# Recognition of a TlpA reductase by a minibinder

A tryptophan lies just before the Cys-Asp-Pro-Cys motif of the target, a TlpA disulfide reductase family protein from Achromobacter. Its broad indole ring marked the site addressed by a 65-residue minibinder.

Target sequence: NPPPPPLVLPDLSGREQKLAAWRGNVVIVSFWATWCDPCRDEIPLMSAMAKRHREEGLRLVAVNVGEALGKITTFLAKWPVAGTVLHDRNSTVSKKWDAVGLPANYLVDRGGSIRHWHLGALDWKAANVTSVVTRMLRA

Starting binder: MLIIREKIDDFVLELFKNDDDIYVIDVRLKGKKIMVFKLEFEDDYDKIKKEFEKYKKIFIAKFRQ

Co-folded model of the target and the binder:
């Protein structure tokens, strides 16, 4: 059970954020880009899930892959994320996480271990996805 | 602008230059776009074709059942 690759990136204000700081929470780590249509389609669903379970400790960390800050902020004004958005300006973290195509989604448990991951679009409203999330929250 | 289109089982992989001047490969399953790869290189058709074959191999190795 090797640990996940490090995730240390600035947020959109330039402040450094570390995945390790979310210990105690279940974290959706989602790699995305504005040019990725299925990523855009997922954002409102992931955000709704994160809002629904926020008091139970679910957090959304959305990692933008390799885009200019202005493009990210313009996109988010129209499609907001209910969570923290991190900036992987040179795509270094996404490569280490093997996010070879987008979207790439990872469910990190309260202890910081990746329990589930999926390359490609997910239906975040589907029972098989929601049951995995709720089981991790109750664990 | 569509450049390459290839069917693999129920998947359709399409390489094109999108409205942001980015070369992407869309992966569709039964008409629904489920995944996108971004190509990082200069405009050169020979390089585009080689990159398509590279991402096709990655898709086959990691995503196909």

All structures and binding outcomes described here were computed, not measured.

The target's tryptophan, W35, initially met binder I22, V36 and K38. Strand 4 of the binder formed backbone hydrogen bonds, from I34 to target A121 and from V36 to target L102, while the helix rested against target V100. Salt bridges joined binder D20, K33 and K62 to target K71, D37 and D98, respectively. Each round mutated the working design, the best binder up to that point, and was judged against it.

## Round 1: M35F and V36L

M35F and V36L, both in strand 4, were predicted to destabilize the complex. The phenylalanine added target V100 and L102 to the methionine's partners, G101, L119 and G120, and the leucine kept the valine's contacts. Binder F37 lost target G101, however, suggesting that the added bulk disturbed the fit. Neither mutation was kept.

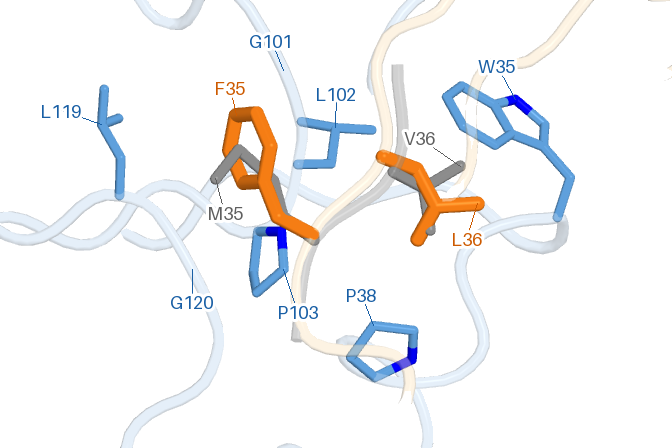
M35F and V36L, with old side chains in gray, new ones in orange, and target residues, including W35, G101 and L119, in blue. In every panel, a dashed line is a polar contact in that particular model; the text counts only contacts that most of the models share.

## Round 2: K33Y and I34L

With K33Y and I34L in strand 4, predicted affinity was lower, and the pair was dropped. Tyrosine lay against target D37 and P38 but could not reproduce the lysine's salt bridge to D37. Since binder position 34 retained its backbone hydrogen bond, the missing charge was the likelier cause.

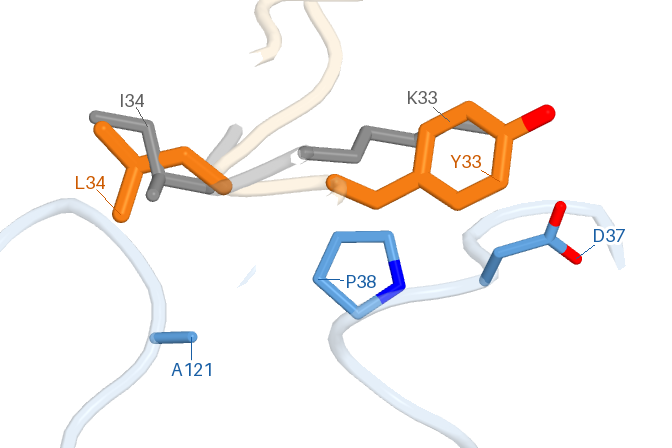
K33Y and I34L beside target D37, P38 and A121.

## Round 3: K33M and K38F

The strand 4 mutations K33M and K38F were predicted to diminish binding sharply. Phenylalanine reached beyond target W35 to V65, V100 and L102, but methionine gave up the salt bridge to target D37. Binder K62 also lost target D98, and binder V36 lost target P38. The wider nonpolar contact apparently did not compensate, and the working design stood.

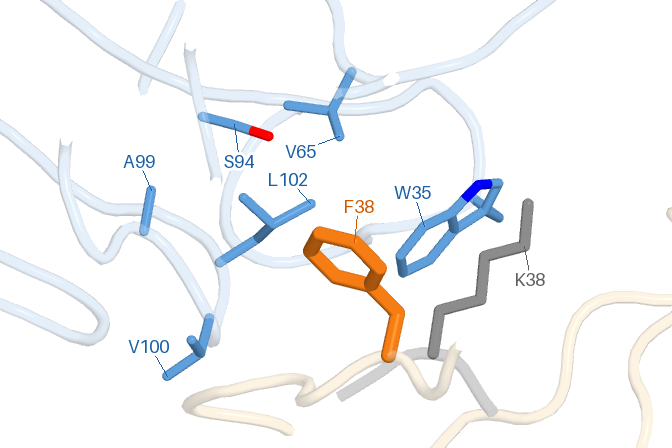
K38F among target W35, V65, V100 and L102.

## Round 4: M35N and I58L

Predicted binding was greatly reduced by M35N in strand 4 and I58L in the helix, and both were discarded. The binder could not be placed reliably, so its new contacts were unknown. Plausibly, a polar amide was ill suited to the surface of target G101, L119 and G120 that methionine had covered.

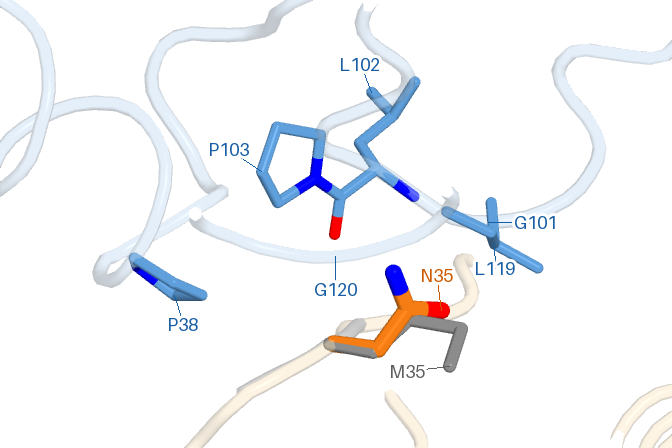
M35N with target G101, L102, L119 and G120.

## Round 5: I58V and K62P

The helix mutations I58V and K62P left predicted binding essentially unchanged and were not adopted. The binder shifted: both positions left target V100, the valine for W117 and the proline for N128 and V129. New interactions, including a hydrogen bond involving the backbone between binder A61 and target H118, may have offset the lost salt bridge to target D98.

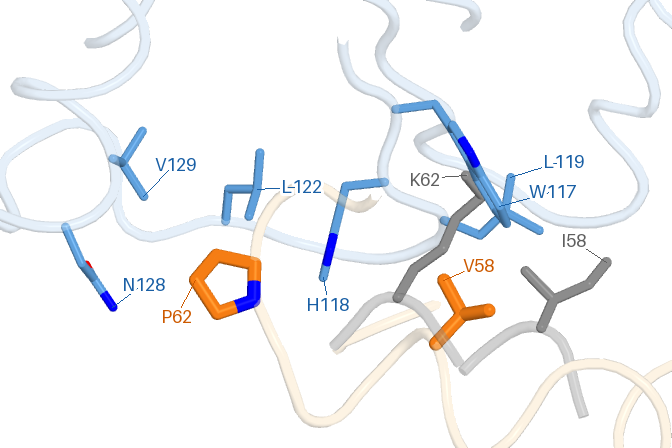
I58V and K62P near target W117, N128 and V129, with the old binder overlaid on the new pose.

## Round 6: N18F and D20Q

A binder carrying N18F in strand 2 and D20Q in a loop was predicted to bind more weakly and was set aside. Phenylalanine settled against target W35, which asparagine had only grazed, while glutamine forfeited the salt bridge to target K71. Either the larger ring or the change in the loop could have been responsible.

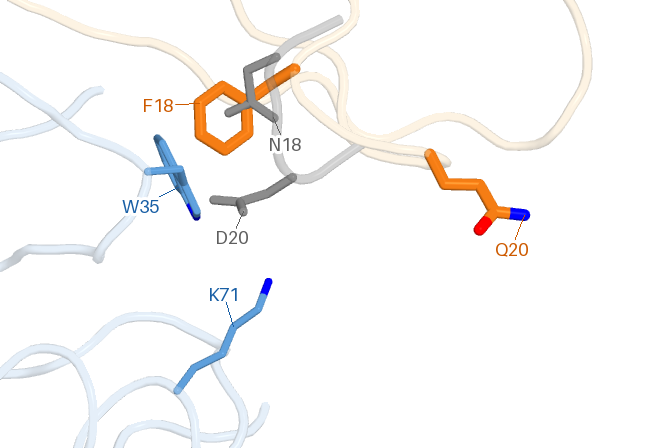
N18F and D20Q with target W35 and K71.

## Round 7: F37L and K38I

Together, F37L and K38I in strand 4 were predicted to destabilize the complex severely. Isoleucine kept target W35, added L102 and formed a backbone hydrogen bond with V100. Leucine, though, scarcely reached target V100 and G101, which suggested that the aromatic ring had supplied important packing there. The pair was rejected.

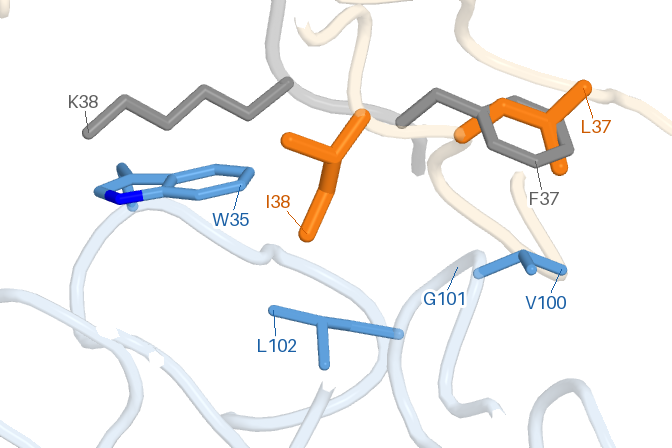
F37L and K38I against target W35, V100, G101 and L102.

## Round 8: I34V and F37Y

Predicted affinity was about the same with I34V and F37Y in strand 4, so the working design remained. Valine preserved the hydrogen bond to target A121, as expected of a backbone interaction. Tyrosine kept an aromatic ring against target V100 and G101.

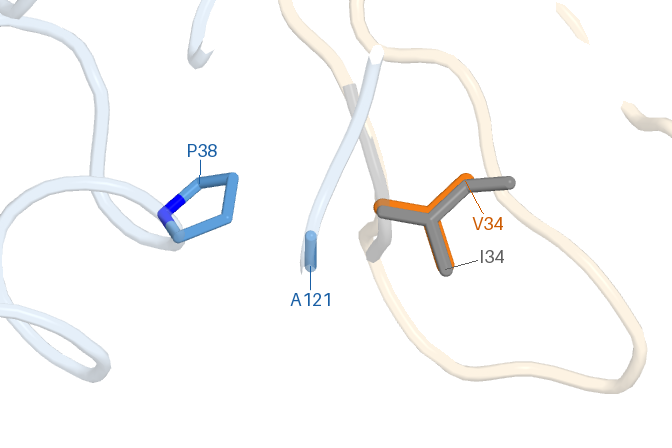
I34V near target P38 and A121.

## Round 9: K38F and K57E

Pairing K38F in strand 4 with K57E in the helix reduced predicted binding, and neither was retained. Binder position 57 had no lasting target contact in either form. Phenylalanine added target V65 and L102 to W35, but, as in round 3, binder D20 came close to target E67. Repulsion between these acids may have contributed.

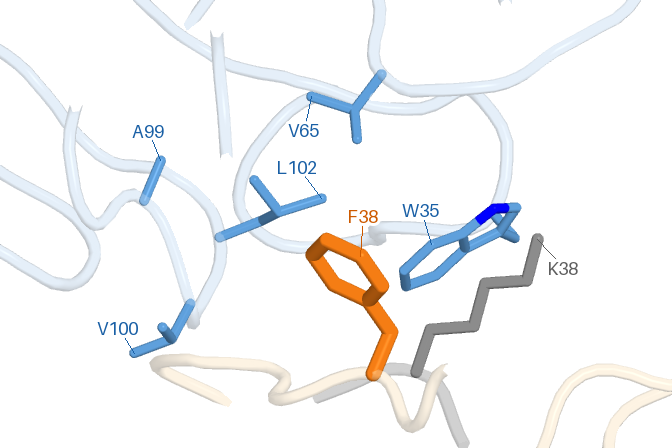
K38F beside target W35, V65 and L102.

## Round 10: I22L and M35L

I22L in strand 3 and M35L in strand 4 were predicted to stabilize the complex, and both entered the working design. Binder L22 stayed on target W35, while binder L35 added target L102 to G101, L119 and G120. Leucine, branched and less flexible than methionine, may have fitted this nonpolar patch better, although neither mutation was tested alone.

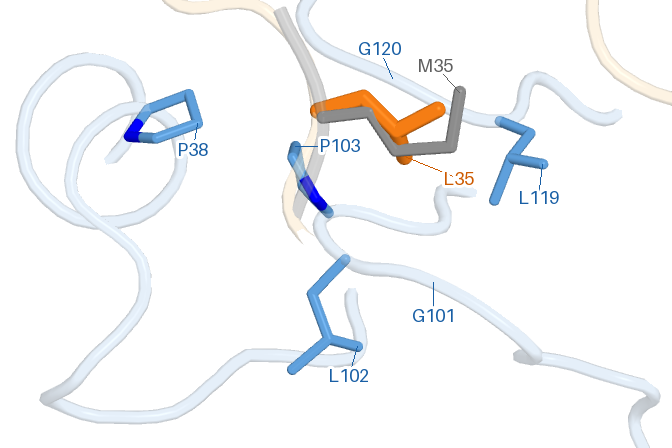
M35L against target G101, L102, L119 and G120.

## Round 11: V36T and F63S

Predicted affinity was far lower with V36T in strand 4 and F63S in the terminal loop, and both were dropped. Threonine, though shaped like valine, lost target C36 and P38, and serine lost target L119. The helix also lost contacts with target V100 and D98, and binder D26 approached the like-charged target D37. Hydroxyl groups seemed poor substitutes for nonpolar packing.

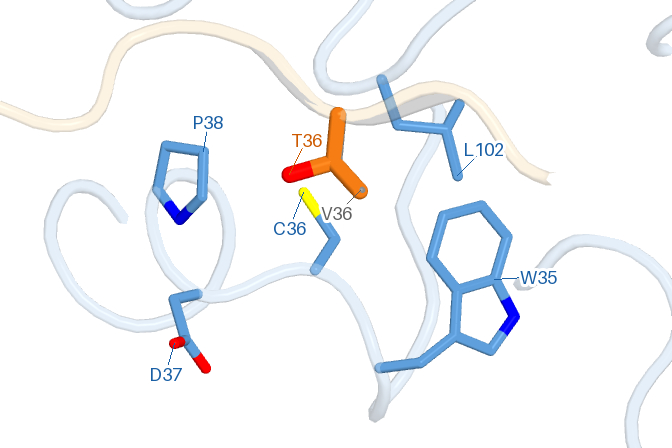
V36T beside target W35, C36, D37 and P38.

## Round 12: L35V and F37Y

L35V and F37Y in strand 4 were predicted to diminish binding and were not carried forward. Valine no longer reached target L102 or G120. Tyrosine held the phenylalanine's contacts, while binder Y55 replaced I58 on target V100. Because F37Y had been tolerated in round 8, the shorter valine was the more probable cause.

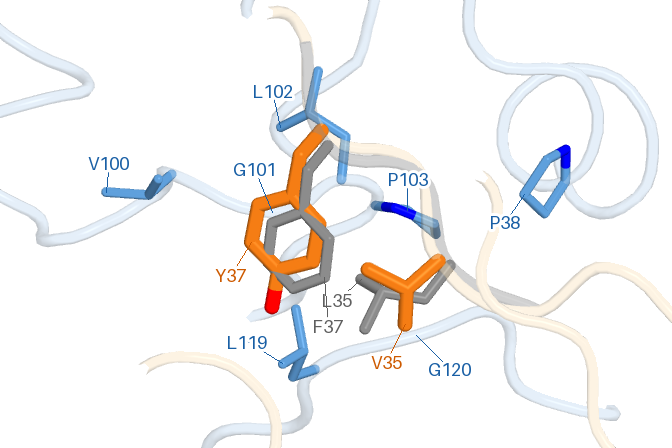
L35V and F37Y with target V100, G101, L102 and L119.

## Round 13: I8V and V24L

With I8V in strand 1 and V24L in strand 3, the binder was predicted to bind more tightly and became the working design. The longer leucine lay against target W35, which valine had merely brushed. Better coverage of the indole was a reasonable explanation, though binder position 8, without a steady target contact, could have acted through the fold.

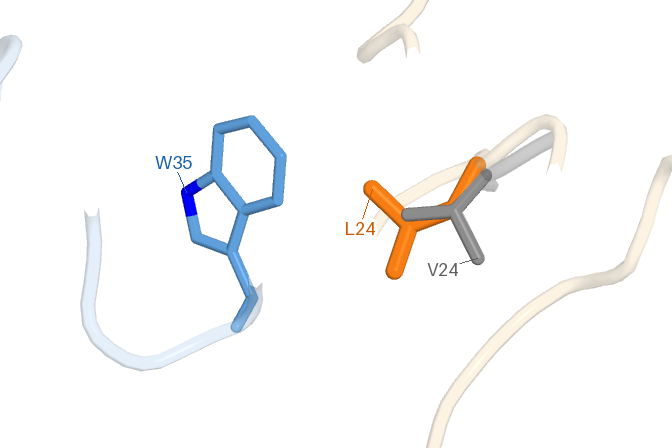
V24L next to target W35.

## Round 14: D20S and F63L

The loop mutations D20S and F63L made little difference to predicted binding and were not kept. They removed the salt bridge to target K71 and the packing against L119, while binder K62 gained target W117. The contacts did not readily explain so neutral a result.

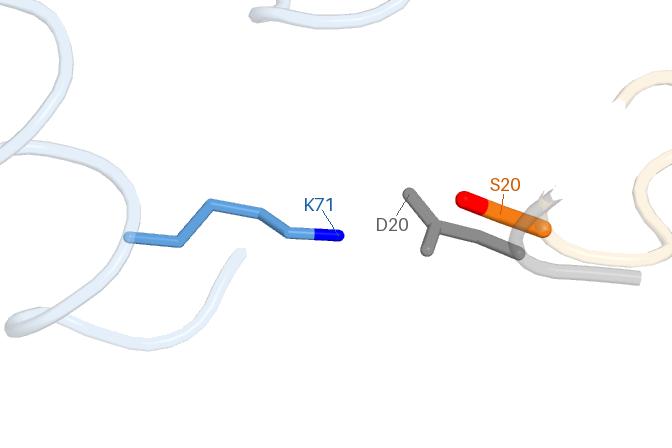
D20S with target K71.

## Round 15: N18T and V36D

N18T in strand 2 and V36D in strand 4 were predicted to destabilize the complex greatly and were discarded. Aspartate hydrogen-bonded to the backbone of target D37 but lost C36 and P38. Threonine made no lasting contact, and binder D20 parted from target K71. One new hydrogen bond probably could not repay the cost of stripping water from a carboxylate.

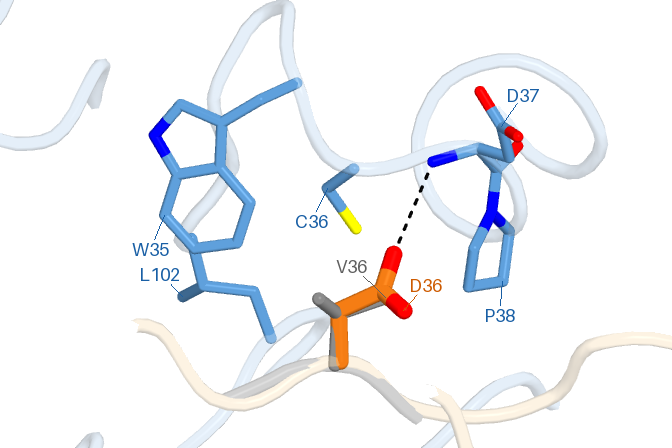
V36D among target W35, C36, D37 and P38.

## Round 16: A61E and F63Y

Predicted binding was improved by A61E in the helix and F63Y in the following loop, and the working design took both. Tyrosine rested on target L119 as phenylalanine had, and glutamate found no steady partner. The contacts left the gain unexplained, though more polar groups may have suited the edge of the interface.

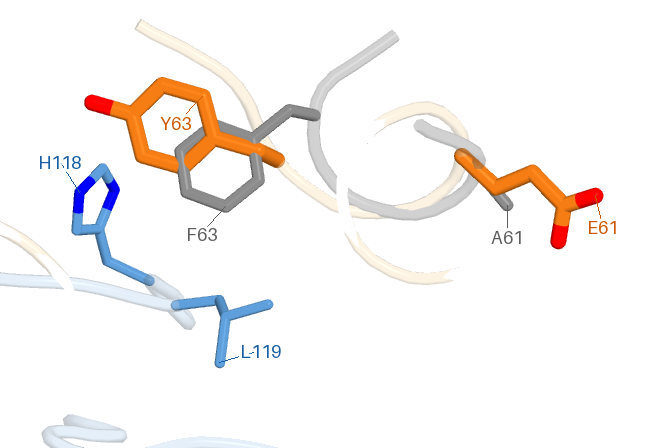
A61E and F63Y near target H118 and L119.

## Round 17: L24I and K33I

L24I in strand 3 and K33I in strand 4 lowered predicted affinity, so the working design stood. Binder I24 still touched target W35, but binder I33 kept only target P38 and lost D37. As in rounds 2 and 3, the decline accompanied removal of the lysine's salt bridge.

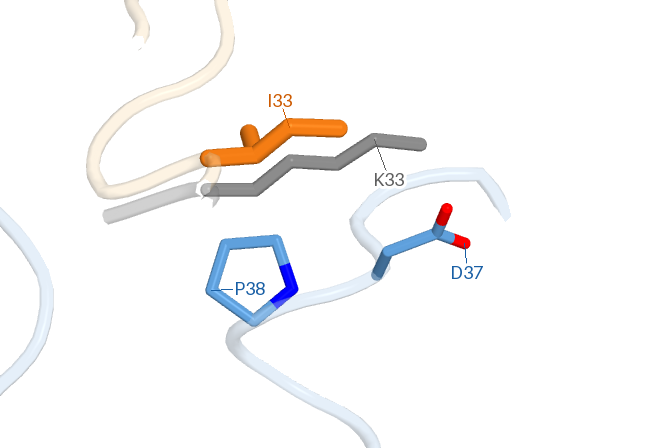
K33I beside target D37 and P38.

## Round 18: L35Y and V36L

The variant with L35Y and V36L in strand 4 was predicted to bind much more weakly and was rejected. Tyrosine kept its predecessor's partners, but binder L36 lost target C36. Packing of binder K33 against target D37 and of binder I58 against target V100 also disappeared. Larger side chains again appeared to crowd the strand.

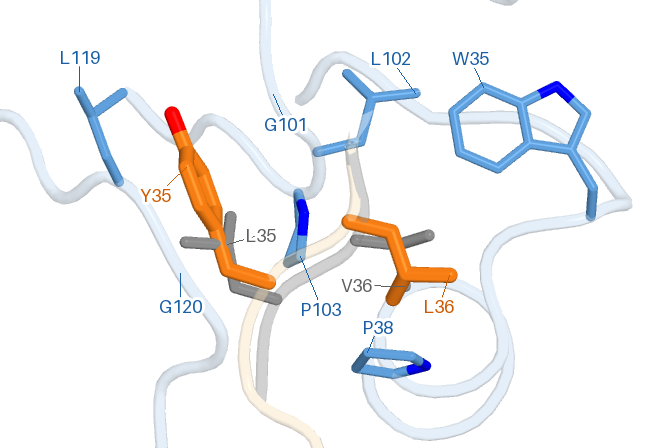
L35Y and V36L with target W35, P38, L102 and L119.

## Round 19: L24Y and V36A

L24Y in strand 3 and V36A in strand 4 were predicted to diminish binding, and neither was kept. Both residues still met target W35, but alanine lost C36 and P38 despite retaining the backbone hydrogen bond to L102. A methyl group was probably too small to fill the space.

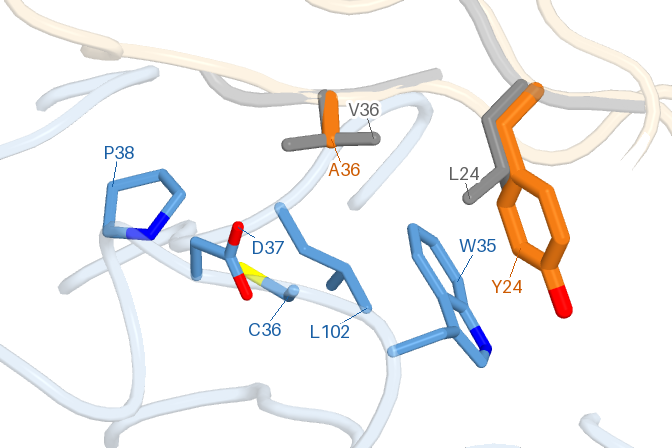
L24Y and V36A around target W35, C36 and P38.

## The final design

The best design was that of round 16, carrying I8V, I22L, V24L, M35L, A61E and F63Y. Its predicted affinity was far higher than that of the starting binder.

Final sequence: MLIIREKVDDFVLELFKNDDDLYLIDVRLKGKKILVFKLEFEDDYDKIKKEFEKYKKIFIEKYRQ

Its confidently modelled interface preserved the original backbone hydrogen bonds and salt bridges, and included a further bridge from binder E40 to target K95.

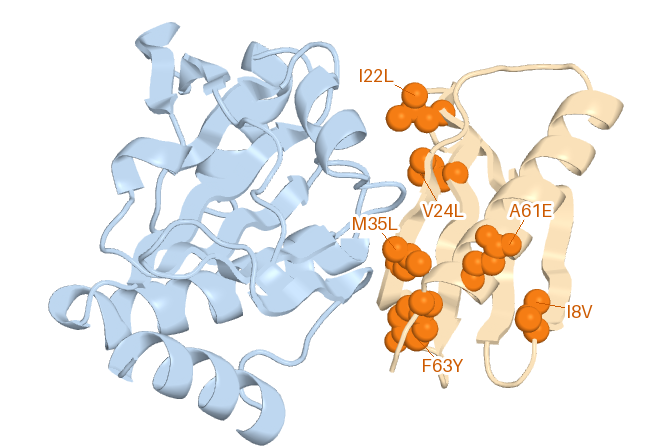
The final complex, with the target in pale blue, the binder in pale orange and the side chains that differ from the start as orange spheres.

## What the target asked of a binder

The predictions favored a strand hydrogen-bonded to the backbone of target L102 and A121, bearing nonpolar side chains of closely matched size. Because mutations came in pairs, preferences at single positions remained inferences.

Binder position 35 did best with leucine against target G101, L102, L119 and G120. Position 36 favored valine against target W35, C36 and P38; every replacement, whether larger, smaller, polar or charged, accompanied weaker predicted binding. An aromatic ring at binder position 37 suited target V100 and G101, and lysine at binder position 33 complemented target D37. Target W35 was best surrounded by binder L22, L24 and K38. At the margin, binder Y63 on target L119 belonged to the best design, but positions 20, 58, 62 and 63 could each change without predicted cost in some pairing.

The predictions argued against aromatic or polar residues at binder position 35, any departure from valine at 36, and nonpolar replacements for the lysines at 33 and 38. They favored modest adjustments that extended the packing while leaving the central interactions intact.